# Designing a minibinder against TsaE

Target, the alphaproteobacterial tRNA threonylcarbamoyladenosine biosynthesis protein TsaE: MTKPPLPIPPDVSAKPPPRPSVEPPVRSPFSCTLSSAEDTTGLAQRIAQQLHPGDCLLLEGPIGAGKTHFSRSLIQSLMDSPEDVPSPTFTLVQTYDVSAGELWHADLYRLSSLDEIEELGLIDAFDDAICLIEWPDRLAELTPPQALHLTLALDPSDEDARQLTLTWSDPRWQSLLDAIGPKIAGEIPHD

Starting binder, 91 residues: SRREFLFELIRELLERLEEFLEERGFERLVRYVREMRRELDENEMTAEELEEFIRDKLHDLGVKQARNLNREEKKVVYRRIREFAVEIQRN

Modelled complex:
Amino acid sequence: MTKPPLPIPPDVSAKPPPRPSVEPPVRSPFSCTLSSAEDTTGLAQRIAQQLHPGDCLLLEGPIGAGKTHFSRSLIQSLMDSPEDVPSPTFTLVQTYDVSAGELWHADLYRLSSLDEIEELGLIDAFDDAICLIEWPDRLAELTPPQALHLTLALDPSDEDARQLTLTWSDPRWQSLLDAIGPKIAGEIPHD
Amino acid sequence: SRREFLFELIRELLERLEEFLEERGFERLVRYVREMRRELDENEMTAEELEEFIRDKLHDLGVKQARNLNREEKKVVYRRIREFAVEIQRN
Repeated sequence: MTKPPLPIPPDVSAKPPPRPSVEPPVRSPFSCTLSSAEDTTGLAQRIAQQLHPGDCLLLEGPIGAGKTHFSRSLIQSLMDSPEDVPSPTFTLVQTYDVSAGELWHADLYRLSSLDEIEELGLIDAFDDAICLIEWPDRLAELTPPQALHLTLALDPSDEDARQLTLTWSDPRWQSLLDAIGPKIAGEIPHD
Repeated sequence: SRREFLFELIRELLERLEEFLEERGFERLVRYVREMRRELDENEMTAEELEEFIRDKLHDLGVKQARNLNREEKKVVYRRIREFAVEIQRN
């Protein structure tokens, strides 16, 4: 009789997220409308629940497009007790210890040079913290290639609405968006 | 006046920031805050100049002056600067 095969070691990875049984996967680039600030808050909260250390969000768009509102909503959803989340106007970076781990919120609008990115310790944070980066084009060649790009644009026909575009290449973000489900912004995407 | 309120608030917050940093042995940062306090006291600034002064100085404190701190030390400093910013923005 043949010798029984060796047992396969258990997979020590986190459990895979459940797959939606009937919905097609979201594809990059993905665009939708956020009809209100509440829709922006809801998206931030749903994304927050899926974030892990090492995840980086790059928040793009003009002044007033809702980048800081998104960041504040996300950070506050991860706090045990709500705290103020000020704009990072007095330093480039603010750090938080939230339920999902260490979080770095950066606004690079006033970045003086790329040397400041390393001097802040932000490069190391990309590896093992959740990073929310406003004005990420200032990162230039230091941009994490695995990041999610979240672009908010003003809607010229409705001052309460924002156009959202999500762009990614790392399959991590596909898994995250599948776990959020078919109503990323509270609207059903066109099939 | 807005100028007088902002001046006194910044002066008080810098004194508390210096004490906080001194208690933790951040000698380079303590010296920088002492220089900020001296500069605040020796220069008459408008409200707009006070806002730019504190923004520029806290930026340099958190970036250049803190550059050689380890990650946990940087987080302590960044949290304290955030608390400073909350006080300024609320008033």

The site includes target loop residues F90, L92 and R110, strand residues V93–D97, E102 and W104, and helical residues E116, E119, L120 and D128. Binder helices 3 and 4 face it. Below, residues belong to the binder unless labelled as the target's.

All structures and binding effects here are computed, not measured. Each design is compared with the baseline, the best design so far.

## R55K/K74F/R82A

What does replacing these three basic residues do?

Prediction: The design ranks far lower, and no reliable pose emerges. A82 cannot keep arginine's salt bridge to target E83, one possible cause among three simultaneous changes.

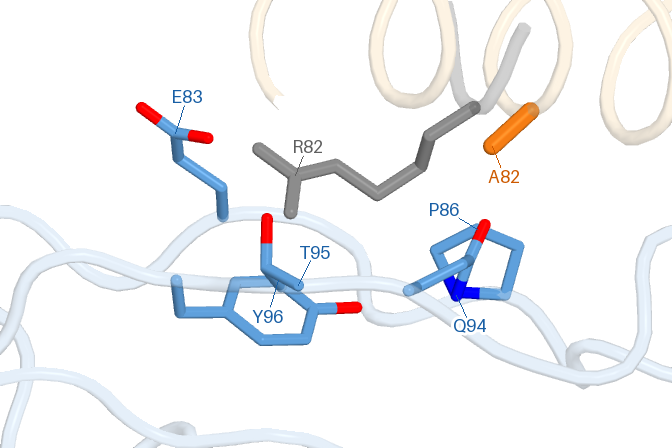
R82A near target E83, Q94 and Y96, with the old side chain gray, the new orange and target residues blue. Throughout, dashed lines are the polar contacts of just the one model drawn; a bond that most other predictions lack is treated as absent in the text.

## K64Y

How does tyrosine fare at this helix 3 position?

Prediction: It is expected to hurt greatly. Lysine only grazes target E119, whereas tyrosine packs there and hydrogen-bonds to target E116. However, H59 loses its backbone hydrogen bond with target F90, so the new contacts come with a loss elsewhere.

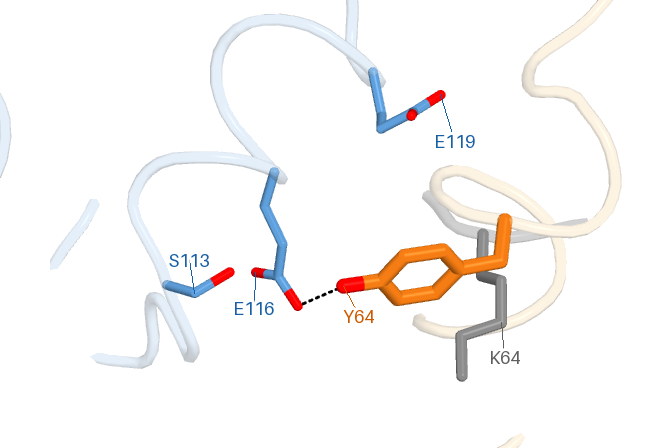
K64Y beside target S113, E116 and E119.

## R55Q/L58Y/R67E

What follows from these helix 3 replacements?

Prediction: They strongly destabilize the modelled complex. Q55 keeps target F90 but loses target T89 and R110, while positions 58, 85 and 88 stop packing against that phenylalanine. E67 sits near target E119, probably adding repulsion.

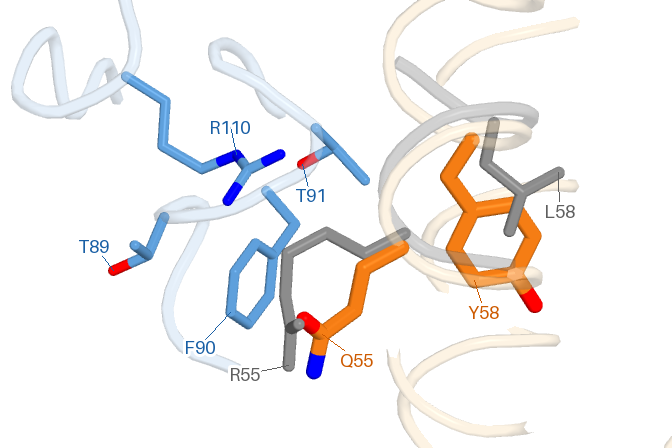
R55Q/L58Y with target T89, F90, T91 and R110.

## R55L/G62E/K75A

Does this combination help or hurt?

Prediction: It ranks worse. E62 gains hydrogen bonds to the backbone of target L92 and V93, but A75 gives up salt bridges to target D97 and E102, and L55 loses target T89. The losses may outweigh the gain.

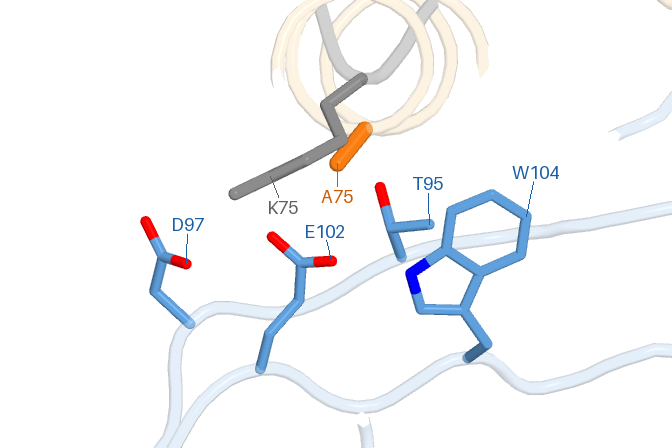
K75A facing target T95, D97 and E102.

## I54L

Does moving a side-chain branch matter?

Prediction: The design ranks better and becomes the baseline. Both isomers rest against target F90 from helix 3. Leucine may fit the ring or favor the helix better, though the contacts show no difference.

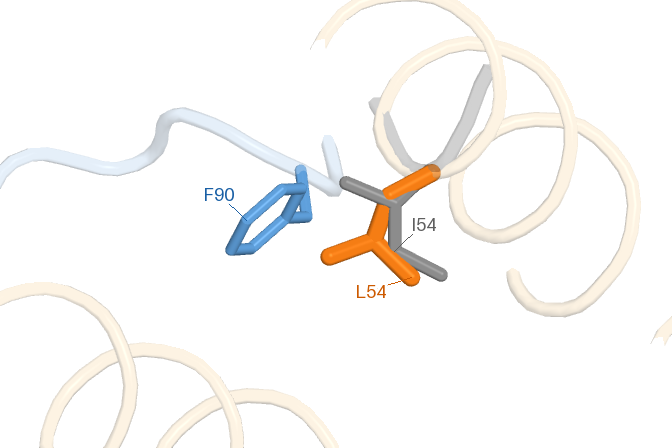
I54L against target F90.

## A85L/I88M/Q89H

How does the end of helix 4 take these replacements?

Prediction: They are expected to weaken binding. L85 packs more closely against target F90, but M88 only brushes it and L58 loses its packing there. H89 also lets go of target P86.

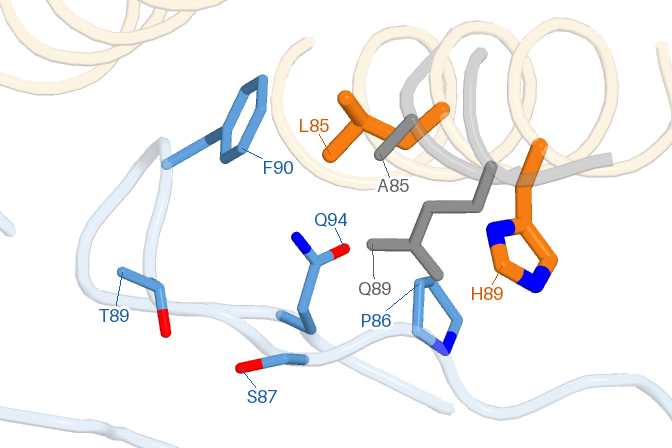
A85L/Q89H near target P86, S87 and F90.

## E52K/H59D/R71N

What happens when these charges change?

Prediction: The design ranks far worse, with no dependable pose. In the baseline, E52 pairs with target R110, H59 hydrogen-bonds to target E116, and R71 bridges target E102 and D128. The replacements plausibly create repulsion at the first two sites and remove attraction at the third.

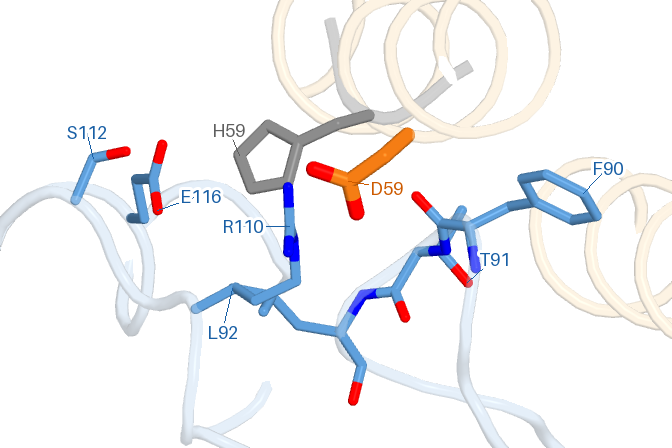
H59D overlaid on the baseline pose, near target L92, R110 and E116.

## T46S/H59K/G62E

What comes of one loop replacement and two in helix 3?

Prediction: Together they are expected to strengthen binding, and all three join I54L in the baseline. K59 turns histidine's hydrogen bond with target E116 into a salt bridge and adds hydrogen bonds to target S112 and the backbone of target R110. Where glycine offers little contact, E62 packs against target T91 and L92 and hydrogen-bonds to the backbone of target L92 and V93. Exposed backbone NH groups are natural partners for a carboxylate. S46 makes no lasting contact, so the other two are likelier contributors, though neither is isolated.

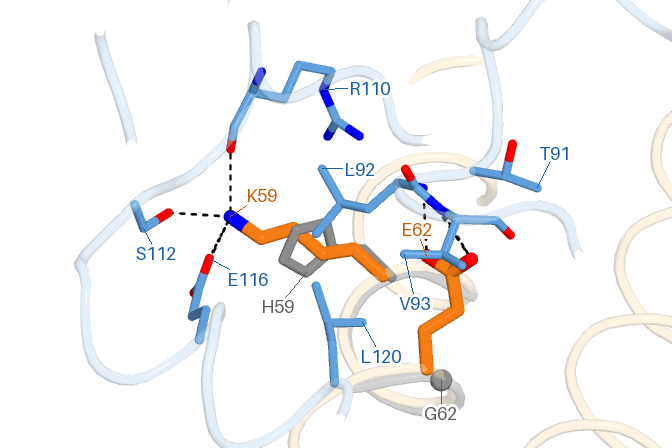
H59K/G62E among target L92, V93, R110, S112 and E116.

## R55A/I88V/R90K

How do three smaller side chains fare?

Prediction: The design ranks lower. V88 still meets target F90, and K90 gains a salt bridge to target D84. However, A55 scarcely reaches target T89, F90 and R110, suggesting that arginine's length supplies useful packing.

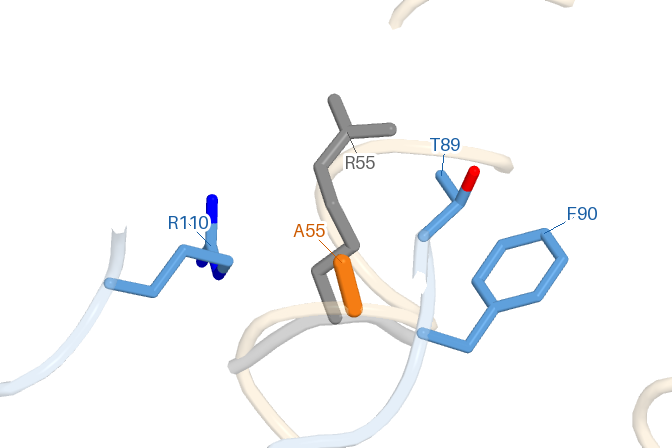
R55A beside target T89, F90 and R110.

## R55T/R79L/I88W

What if two arginines go and position 88 grows?

Prediction: This is expected to hurt severely. The pose shifts, T55 only skims target F90, and L79 loses arginine's hydrogen bonds to target T95 and salt bridge to target D97. W88 keeps touching target F90, but E62 loses much of its hold.

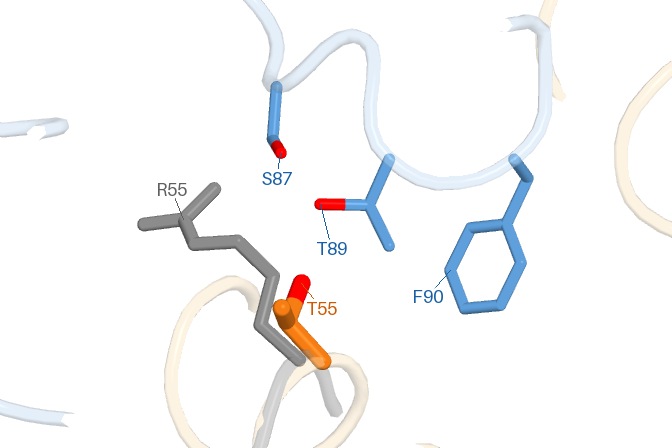
R55T near target S87, T89 and F90, with the old binder overlaid on the new pose.

## R55A/D56N/R71H

What is the effect of replacing these charged residues?

Prediction: The modelled complex is destabilized. A55 retains only target F90, and N56 loses the salt bridge to target R110. H71 stays against target W104 but trades salt bridges with target E102 and D128 for hydrogen bonding to the former.

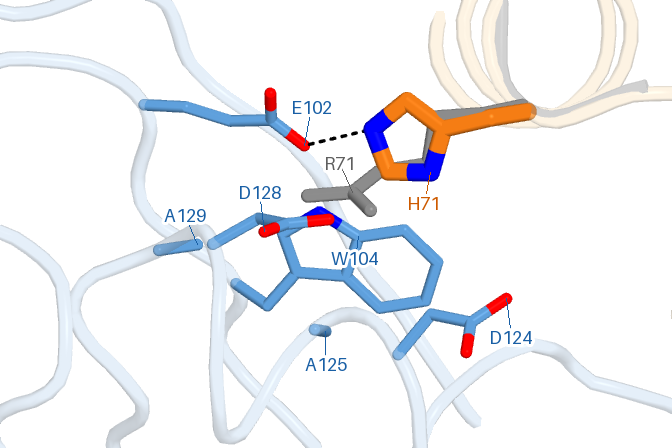
R71H with target E102, W104 and D128.

## K59Q/R67Q/R79Y

How do neutral polar residues compare with basic ones here?

Prediction: The design ranks far lower and cannot be placed with confidence. The baseline residues meet target E116, E119 and D97 respectively, so lost charge complementarity is a reasonable inference.

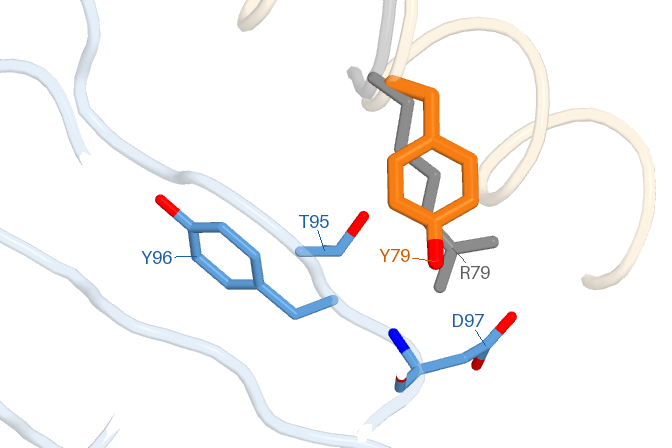
R79Y overlaid on the baseline pose, beside target T95, Y96 and D97.

## A66M

Does a longer side chain here in helix 3 matter?

Prediction: The design ranks about the same, and the baseline stays. Neither residue touches the target consistently, and contacts gained and lost elsewhere may cancel.

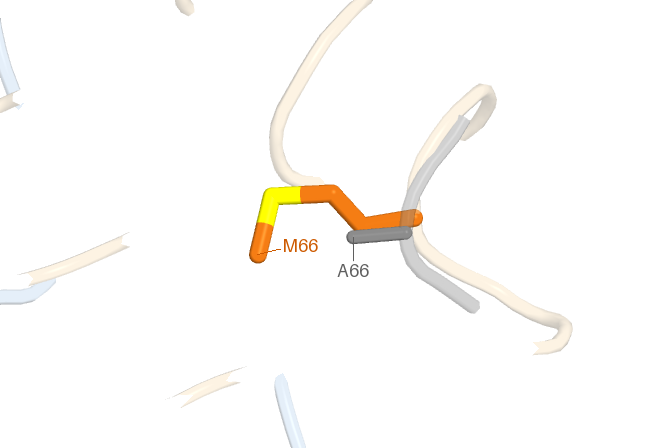
A66M, with no target residue near enough to draw.

## K59E/E62R/R79K

What do two charge reversals and a conservative replacement do?

Prediction: They are expected to weaken binding greatly, and no trustworthy pose results. E59 would probably repel target E116, while R62 cannot accept backbone hydrogen bonds as glutamate does. K79 keeps its charge, but its share is unknown.

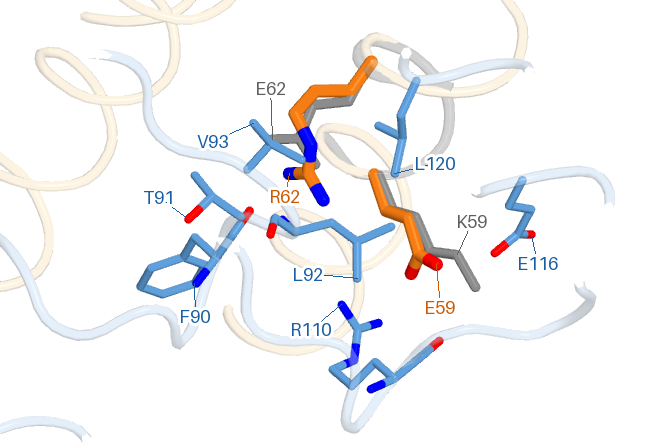
K59E/E62R overlaid on the baseline pose, near target L92, V93 and E116.

## K64Y

How does this tyrosine fare on the current baseline?

Prediction: It again ranks far worse. This time neither residue holds a steady target contact, while R71 loses target W104 and Q89 moves from target F90 to target P86. Direct contacts do not explain the result. Losing positive charge near an acidic surface could account for both K64Y designs.

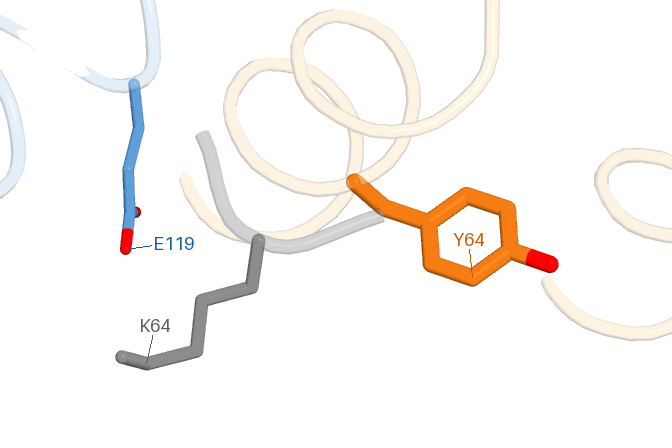
K64Y near target E119.

## E51A/V63M/Q89N

What if two side chains shrink and one lengthens?

Prediction: The design ranks much lower. Position 51 still only grazes target F90, and M63 exchanges target E119 for target L92. The shorter N89 loses glutamine's hydrogen bond to the backbone of target S87, and K75 loses its salt bridge to target D97.

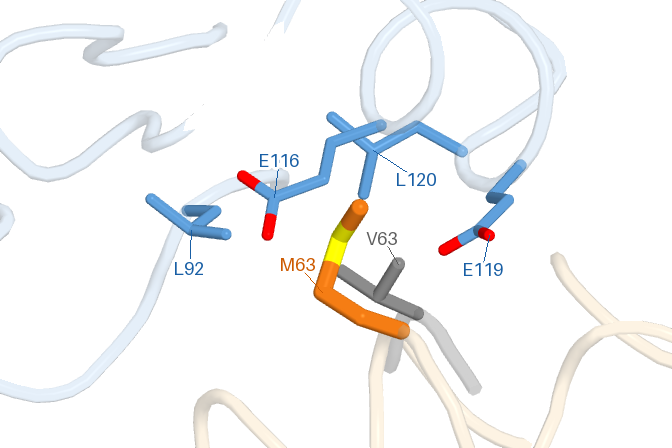
V63M among target L92, E116, E119 and L120.

## What this target wants

The best design carries T46S/I54L/H59K/G62E and ranks far higher than the start: SRREFLFELIRELLERLEEFLEERGFERLVRYVREMRRELDENEMSAEELEEFLRDKLKDLEVKQARNLNREEKKVVYRRIREFAVEIQRN

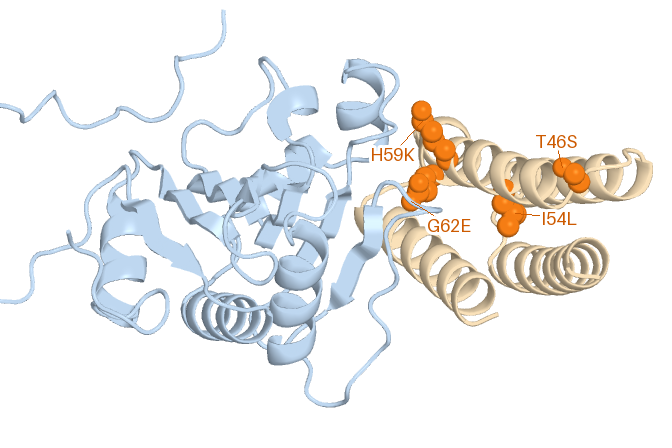
The final complex, with the target pale blue, the binder pale orange and side chains that differ from the start as orange spheres.

The predictions favor surrounding target F90 with L54, R55, A85, I88 and Q89. Leucine at 54 is the only gain traced to a single replacement. Arginine at 55 appears useful despite nearby target R110: every design replacing it ranks lower, though always alongside other replacements.

They also favor long basic side chains facing the target's acids, at 59, 67, 71, 74, 75, 79 and 82. Acidic residues suit particular spots, with D56 facing target R110 and E62 meeting the backbone of target L92 and V93. Aromatic Y78 lies against target V93, W104 and L120, but is never varied.

The predictions argue against tyrosine at 64 and, less certainly because the replacements come in groups, against acids at 59 or 67, shortening Q89, and removing salt bridges along helix 4.